Student: The target is the bacterial ribonuclease VapC: MIALDTNILTRFYTDDPADREARKQRRIAESFMAGQQALFLPKTVALELVWVLRAVYDFSREQVISALDHLLGLAQVRVEDREAVEAALFAYRQGIDFADALHLASSANCAEFVTFDDGFAKRAARLALQPTVRAP

The starting minibinder is: SNRKKAFKAFKKVVKRFFKRNGGKPSSEVLDFFIKLFRPFMSIDLDEDFDLEDLLEFLKEMEDSLSPEEKKLLRKLIEIVEEEIQQ

In silico complex, binder last:
Amino acid sequence: MIALDTNILTRFYTDDPADREARKQRRIAESFMAGQQALFLPKTVALELVWVLRAVYDFSREQVISALDHLLGLAQVRVEDREAVEAALFAYRQGIDFADALHLASSANCAEFVTFDDGFAKRAARLALQPTVRAP
Amino acid sequence: SNRKKAFKAFKKVVKRFFKRNGGKPSSEVLDFFIKLFRPFMSIDLDEDFDLEDLLEFLKEMEDSLSPEEKKLLRKLIEIVEEEIQQ
């Protein structure tokens, strides 16, 4: 089983046809994704992928959701803490920032999630996300 | 959220970077931004995060970058400094 870095997944989900090196790297990424080899997705790479697609490639929230739905749906892809990543994607659909959602979902075995971010706490409460998010 | 505000500030600067430098993300530029994103996600995101905080972050990153990446960093720093001065 092999792990894929953020730049591999980025090349797979984007297209830079005018850049020769990007095209070469995309073909390499495609071969991994089309192969029979078991692939591992670290949850930190999933977080970085969201950020890169949004910031560098200007993907909409919907385009990021589509990419993550596809990636999480691949039979050969094992996801670190899949339950947390899927919960994060659900909260992301509801408007929660993906990093906030992933941090919270990764804390599912905790009594509370404490933050100075009042906006996050209020939104998490509205959506009944667990664990309870509060300000100190 | 504070994270959303920090992301919005960074994204604005990234957009100006591409407009000014006429580029699509080459492999070097993509790797450069990934290197920046990793520690940026760990920044203390208080409610007062601003462009001066972003500038300080970028200057601290210089030691971890190759000579080619330092050129990209300087272009990004110039954009942030211009945004601060307006």
């Amino acid at each position: 089983m092999i792990a894929l870095d953020t730049n591999i997944l980025t090349r797979f989900y984007t297209d830079d046809p005018a850049d020769r090196e990007a095209r070469k790297q995309r073909r390499i990424a495609e071969s991994f994704m089309a192969g029979q080899q078991a692939l591992f997705l670290p949850k930190t790479v999933a977080l970085e992928l969201v950020w890169v697609l949004r910031a560098v490639y200007d993907f909409s929230r919907e385009q990021v959701i589509s990419a993550l739905d596809h990636l999480l749906g691949l039979a050969q892809v094992r996801v670190e803490d899949r339950e947390a990543v899927e919960a994060a994607l659900f909260a992301y659909r509801q408007g929660i920032d993906f990093a906030d959602a992933l941090h919270l979902a990764s804390s599912a075995n905790c009594a509370e999630f404490v933050t100075f971010d009042d906006g996050f706490a209020k939104r998490a409460a509205r959506l009944a996300l667990q664990p309870t998010v509060r300000a100190p | 959220s504070n994270r959303k505000k920090a992301f919005k500030a960074f994204k604005k600067v990234v957009k100006r970077f591409f407009k000014r430098n006429g580029g699509k993300p080459s492999s070097e530029v993509l790797d450069f931004f990934i290197k920046l994103f990793r520690p940026f996600m760990s920044i203390d995101l208080d409610e007062d995060f601003d462009l001066e905080d972003l500038l300080e972050f970028l200057k601290e990153m210089e030691d971890s970058l190759s000579p080619e990446e330092k050129k990209l960093l300087r272009k990004l720093i110039e954009i942030v400094e211009e945004e601060i001065q307006q």

Tutor: All structures and outcomes here are computed predictions, with no experimental confirmation.

Student: In the first trial, does the binder attach better after Ile34Gly?

Tutor: No, it is predicted to attach far less well. Ile34, in the binder's second helix, rests against target Thr6 and Asn7. With glycine, the binder has no reliable placement, plausibly because glycine removes that packing and loosens the helix.

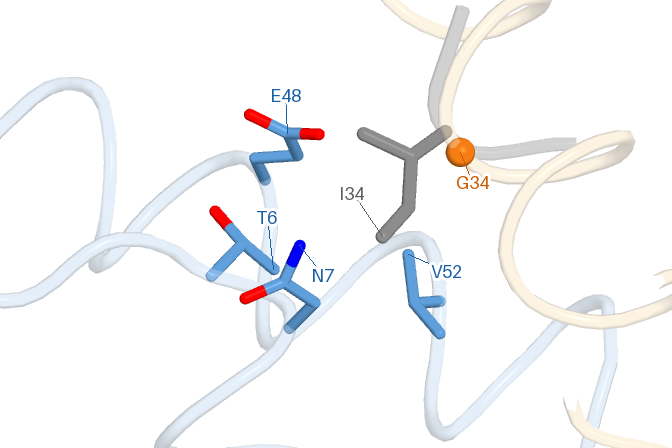
Ile34Gly near target Thr6 and Asn7, with the old side chain gray, the new residue orange and target residues blue. Throughout, dashed lines are the polar contacts of just the one model drawn; the text follows the consensus of the predictions, so the two can differ.

Student: How does Leu30His affect the favourability of binding?

Tutor: The predicted favourability falls sharply. Leu30, a turn before Ile34, lies against target Thr10 and Arg11. Histidine leaves the binding arrangement uncertain, suggesting that a polar ring suits this spot poorly.

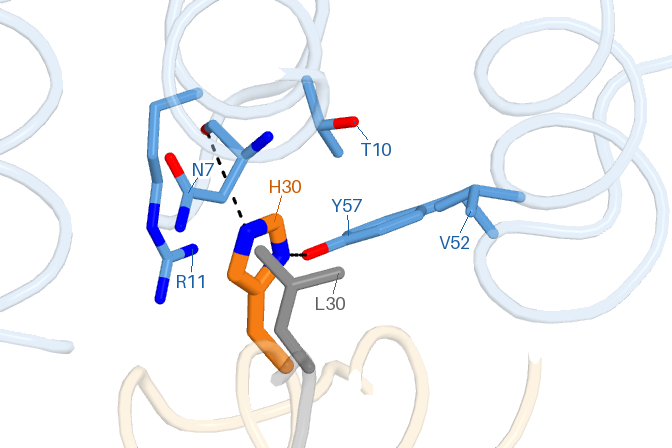
Leu30His with target Thr10 and Arg11.

Student: Is Phe7Tyr beneficial, detrimental or neutral?

Tutor: Neutral, as modelled. Phe7, in the binder's first helix, covers target Trp51, Arg54 and Ala55. Tyrosine keeps no consistent contact, but binder Lys4 gains salt bridges to target Asp100 and Asp117, which may offset the losses.

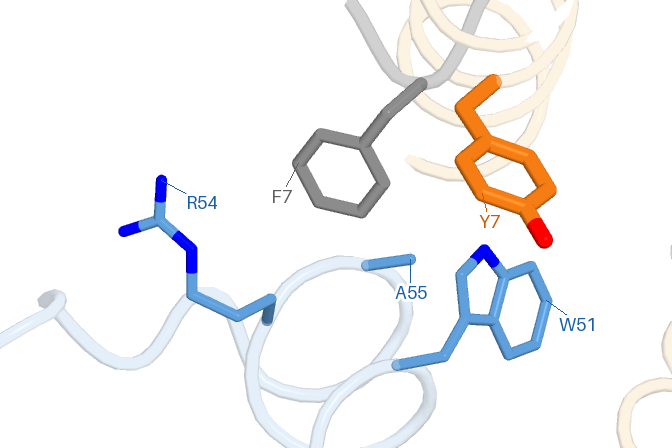
Phe7Tyr with target Trp51, Arg54 and Ala55.

Student: Does Lys11Asp + Lys15Tyr + Asp31Gly + Phe40Ile improve attachment?

Tutor: No, predicted attachment weakens, and the placement becomes unreliable. In the parent sequence, both lysines form salt bridges with target Asp58, Asp31 hydrogen-bonds to target Asn7, and Phe40 meets target Trp51. An aspartate near Asp58 could be repelled, but no substitution can be blamed individually.

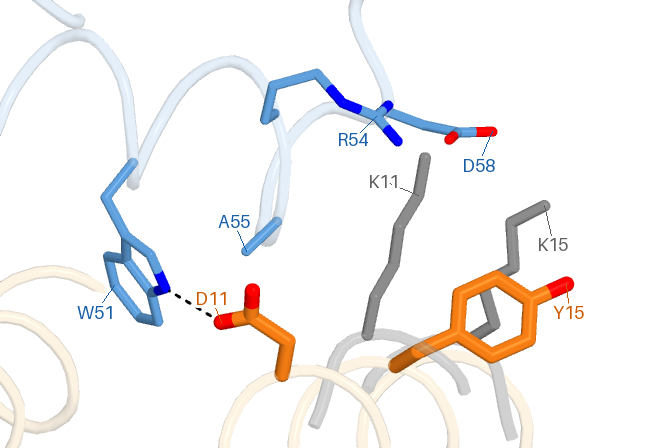
Lys11Asp and Lys15Tyr with target Arg54, Ala55 and Asp58.

Student: What does Ser26Lys do to binding favourability?

Tutor: It is essentially unaffected in the prediction. This binder loop serine only grazes target Arg11 and Asp19. Lysine reaches target Val56 and Tyr57, hydrogen-bonding to the Val56 backbone, but binder Pro25 loses its packing on both, so the contacts seem merely to change hands.

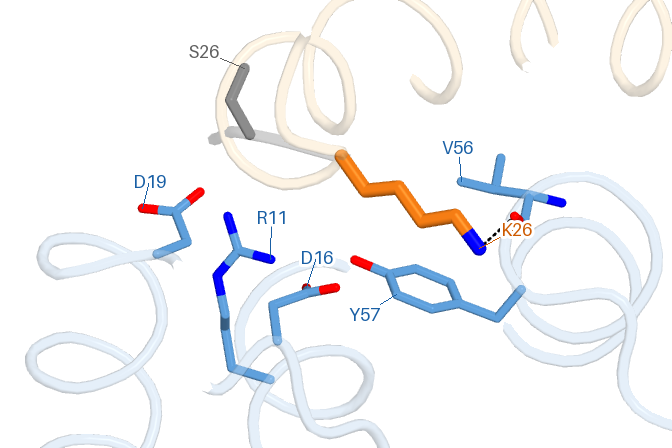
Ser26Lys with target Arg11, Asp19, Val56 and Tyr57.

Student: Which label fits Val14Gln?

Tutor: Strongly detrimental, by prediction. Val14, in the first helix, only brushes target Ala55, yet glutamine leaves no dependable binding arrangement. That light contact hardly explains the loss; perhaps a longer, polar side chain disturbs the binder's own packing.

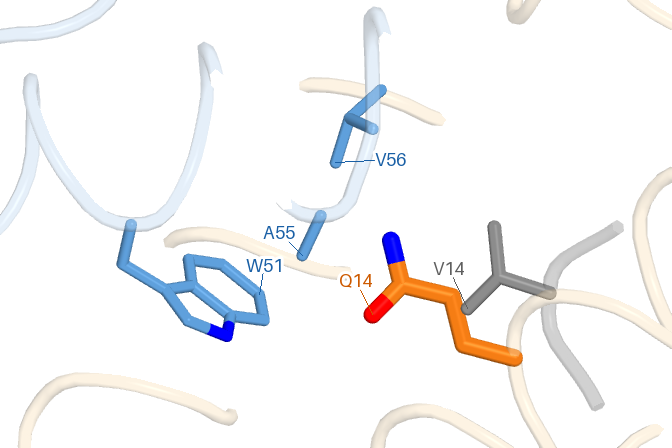
Val14Gln with target Trp51, Ala55 and Val56.

Student: Does the binder hold on better with Ser26Tyr?

Tutor: No, it is expected to hold about as before. Like serine, tyrosine only skims the target, although the binder shifts: its Ile34 gains target Val52 while its Phe7 loses target Trp51. Neither larger side chain tried at 26 brings a net gain.

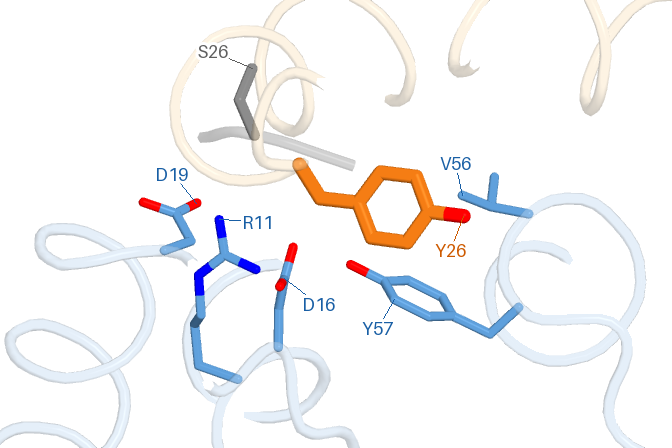
Ser26Tyr with target Arg11, Asp16, Asp19, Val56 and Tyr57.

Student: How does favourability respond to Ser1Tyr + Phe7Val + Ser26Lys + Phe40Glu?

Tutor: The computed favourability goes down, with no trustworthy placement. The serines had little contact, whereas both phenylalanines lay on target Trp51. Stripping those rings away is a plausible cause, though only Ser26Lys has been tried alone, and it was neutral.

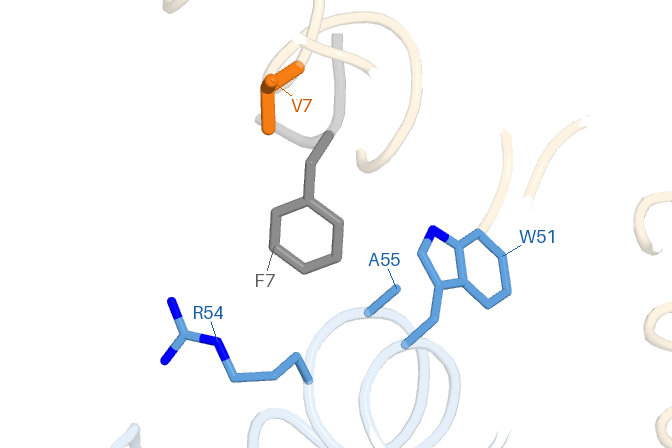
Phe7Val with target Trp51, Arg54 and Ala55.

Student: How would you label Phe10Tyr + Ile34Gln + Arg38Lys + Phe40Tyr?

Tutor: Predicted to be strongly detrimental, with the binder's position unresolved. Binder Phe10 and Phe40 contacted target Trp51, Ile34 contacted target Thr6 and Asn7, and Arg38 formed salt bridges with target Asp5 and Glu48. Making the hydrophobic face more polar may be costly, but the effects cannot be separated.

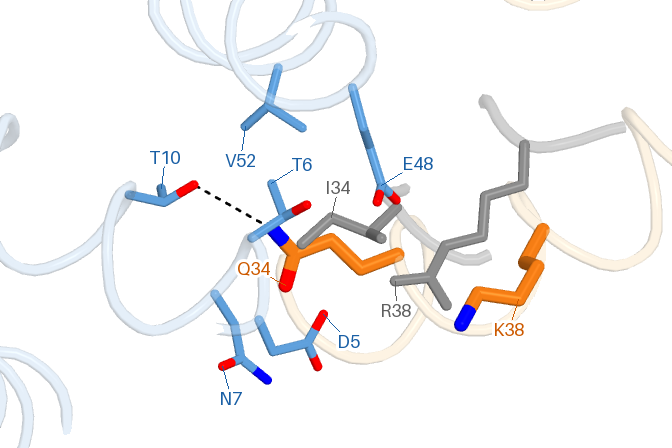
Ile34Gln and Arg38Lys with target Asp5, Thr6, Asn7 and Glu48.

Student: Is attachment better after Leu30Tyr?

Tutor: No, it is modelled as weaker, though less severely than with histidine. Leucine's fit against target Thr10 and Arg11 again gives way to an uncertain placement, so this site seems to prefer leucine to a ring.

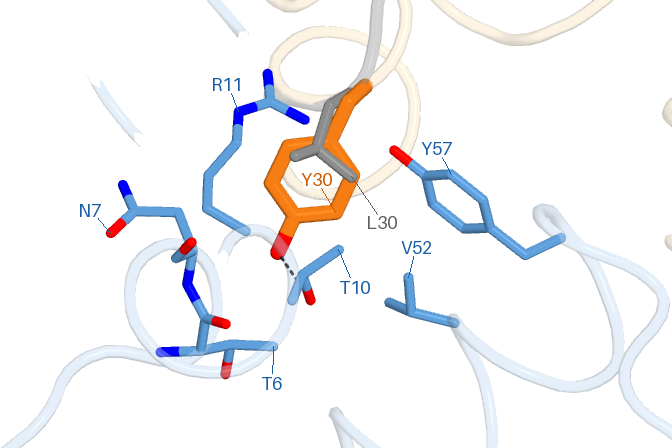
Leu30Tyr with target Thr10 and Arg11.

Student: Which way does Pro25Val move favourability?

Tutor: Up, in the prediction, and this becomes the parent sequence. Valine keeps the loop proline's packing on target Val56 and Tyr57 and adds a backbone hydrogen bond to target Arg11, while binder Ser27 loses its bond to that arginine. Freed from the proline ring, the loop may settle more comfortably.

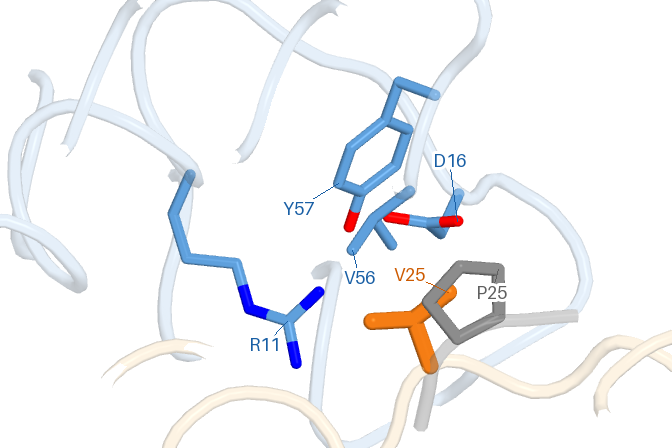
Pro25Val with target Arg11, Val56 and Tyr57.

Student: Is Phe7Leu beneficial, detrimental or neutral?

Tutor: It is predicted to be neutral. Leucine lets go of target Arg54 but still covers Trp51 and Ala55, so an aromatic ring appears unnecessary here.

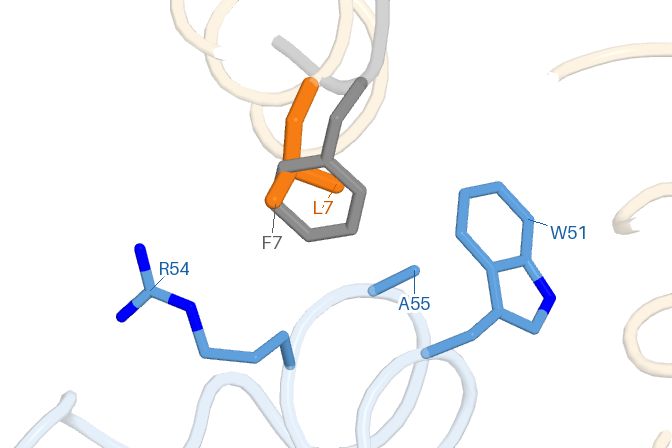
Phe7Leu with target Trp51, Arg54 and Ala55.

Student: Does Arg3Val make the binder attach better?

Tutor: No, it is expected to attach less well. Arg3, early in the first helix, forms a salt bridge with target Asp100. Short, uncharged valine makes no lasting contact, and binder Ser1 also loses its hydrogen bond to Asp100, which together probably explain the drop.

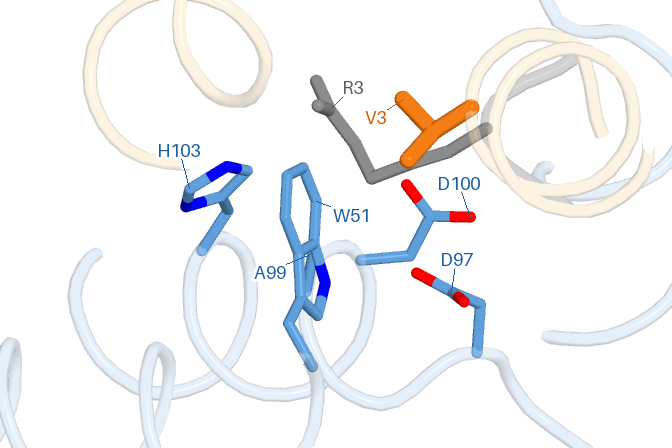
Arg3Val with target Ala99 and Asp100.

Student: How is favourability affected by Leu30Val?

Tutor: It drops steeply in the prediction. Leucine in this parent sequence contacts target Asn7 and Thr10; valine meets Tyr57 instead, and binder Arg3 loses its salt bridge. With histidine and tyrosine also faring poorly, leucine's particular length and shape seem to matter, beyond being hydrophobic.

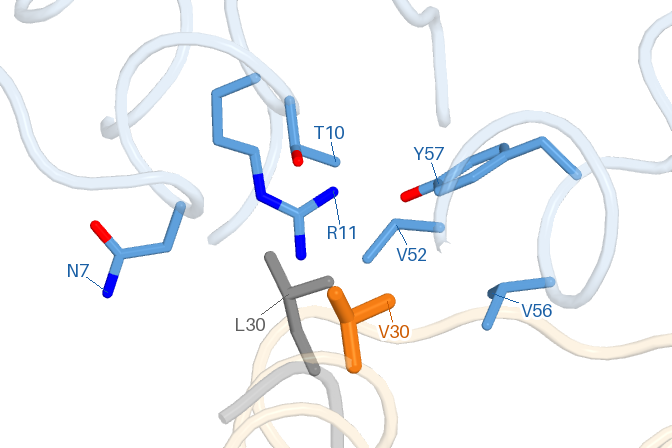
Leu30Val with target Asn7, Thr10 and Tyr57.

Student: What label does Ser27Pro get?

Tutor: Beneficial, as computed, so it is carried forward. At the start of the second helix, serine's hydrogen bond to target Gln25 is replaced by proline packing against Glu21 and Gln25, and binder Val25 gains contact with target Asp16. Proline often suits a helix's first turn and may steady this one.

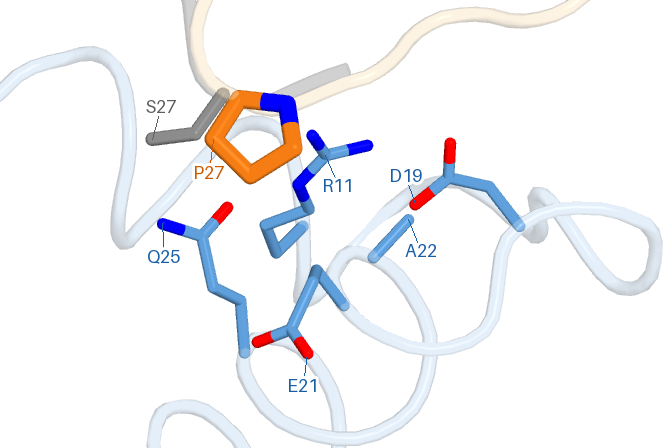
Ser27Pro with target Glu21 and Gln25.

Student: Does attachment improve with Phe18Lys + Ser42Ala + Glu68Lys + Leu72Val?

Tutor: Yes, predicted attachment improves, and all four enter the parent sequence. In the first helix, Phe18 leaned on target Val56, whereas lysine hydrogen-bonds to its backbone. Binder Phe10 and Lys11 also gain packing on target Ala55, while Ser1 and Asn2 lose contacts. Positions 42, 68 and 72 have no consistent target contact before or after, but could act through the fold, so Lys18 cannot take sole credit.

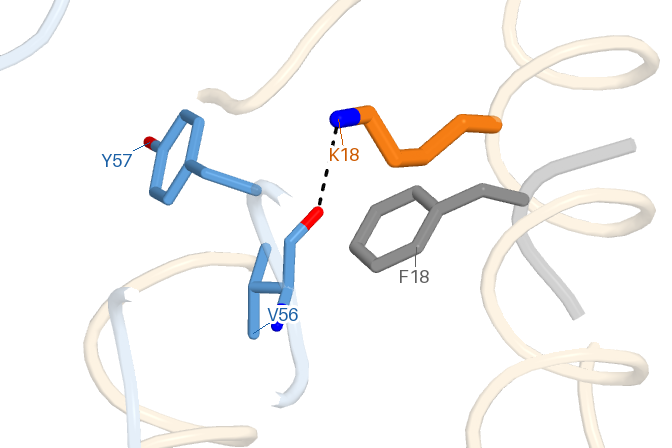
Phe18Lys with target Val56 and Tyr57.

Student: What happens to favourability with Phe7Met?

Tutor: The modelled value is about unchanged. Like leucine, methionine retains target Trp51 and Ala55 and gives up Arg54, again suggesting a tolerant position.

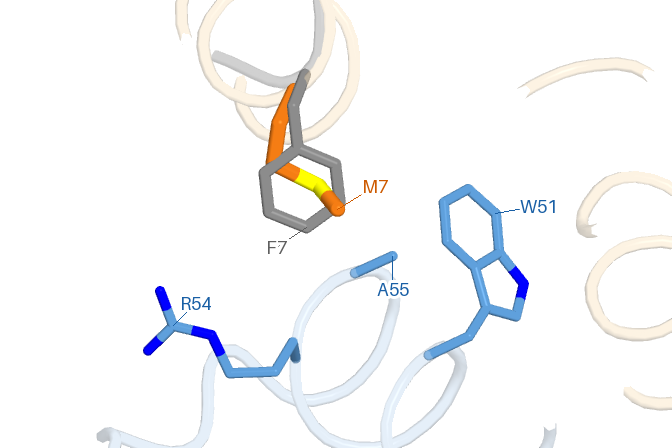
Phe7Met with target Trp51, Arg54 and Ala55.

Student: And the label for Leu36Ala?

Tutor: Beneficial in the prediction, and it is kept. In the second helix, both leucine and alanine only graze target Trp51, so the contacts do not explain the gain.

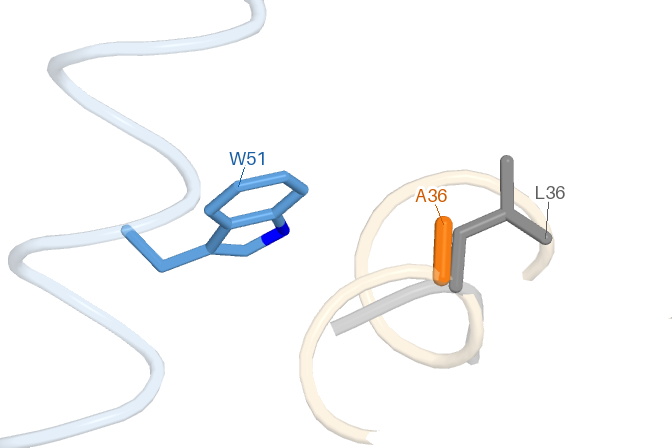
Leu36Ala with target Trp51.

Student: Which design is best overall?

Tutor: The one carrying Phe18Lys + Pro25Val + Ser27Pro + Leu36Ala + Ser42Ala + Glu68Lys + Leu72Val. It is predicted to bind far better than the start, with a confidently modelled interface: SNRKKAFKAFKKVVKRFKKRNGGKVSPEVLDFFIKAFRPFMAIDLDEDFDLEDLLEFLKEMEDSLSPKEKKVLRKLIEIVEEEIQQ

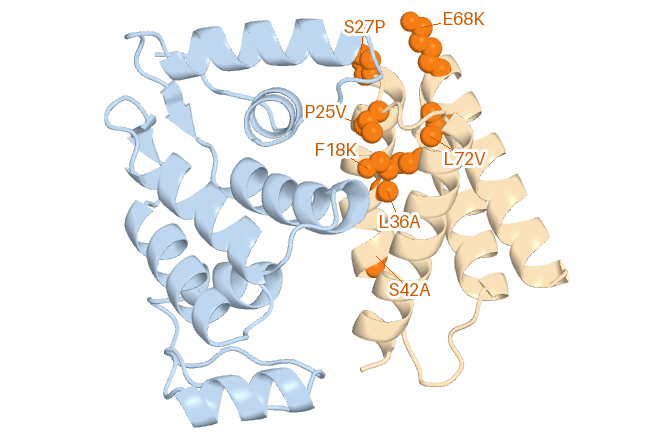
The final complex, with the target pale blue, the binder pale orange and side chains that differ from the start as orange spheres.

Student: What does this target want from a binder?

Tutor: The predictions favor a hydrophobic face across two helices. Binder Leu30 and Ile34 cover the target's Thr6, Asn7, Thr10 and Arg11, while phenylalanines at 7, 10, 37 and 40 gather around target Trp51 and Phe33 rests on target Val56. Position 7 also accepts leucine, methionine or tyrosine.

Around that face, they favor binder Val25 with its backbone bond to target Arg11, Pro27 against target Glu21 and Gln25, and a small residue at 36. The best design also pairs Lys11 with target Asp58, Lys18 with the target's Val56 backbone and Asp31 with target Asn7, though none was tested alone. Arg3 is favored over valine, although its salt bridge is not among the final contacts.

They disfavor rings or valine at 30, glycine at 34 and glutamine at 14, and, less certainly, making several residues of the hydrophobic face polar at once.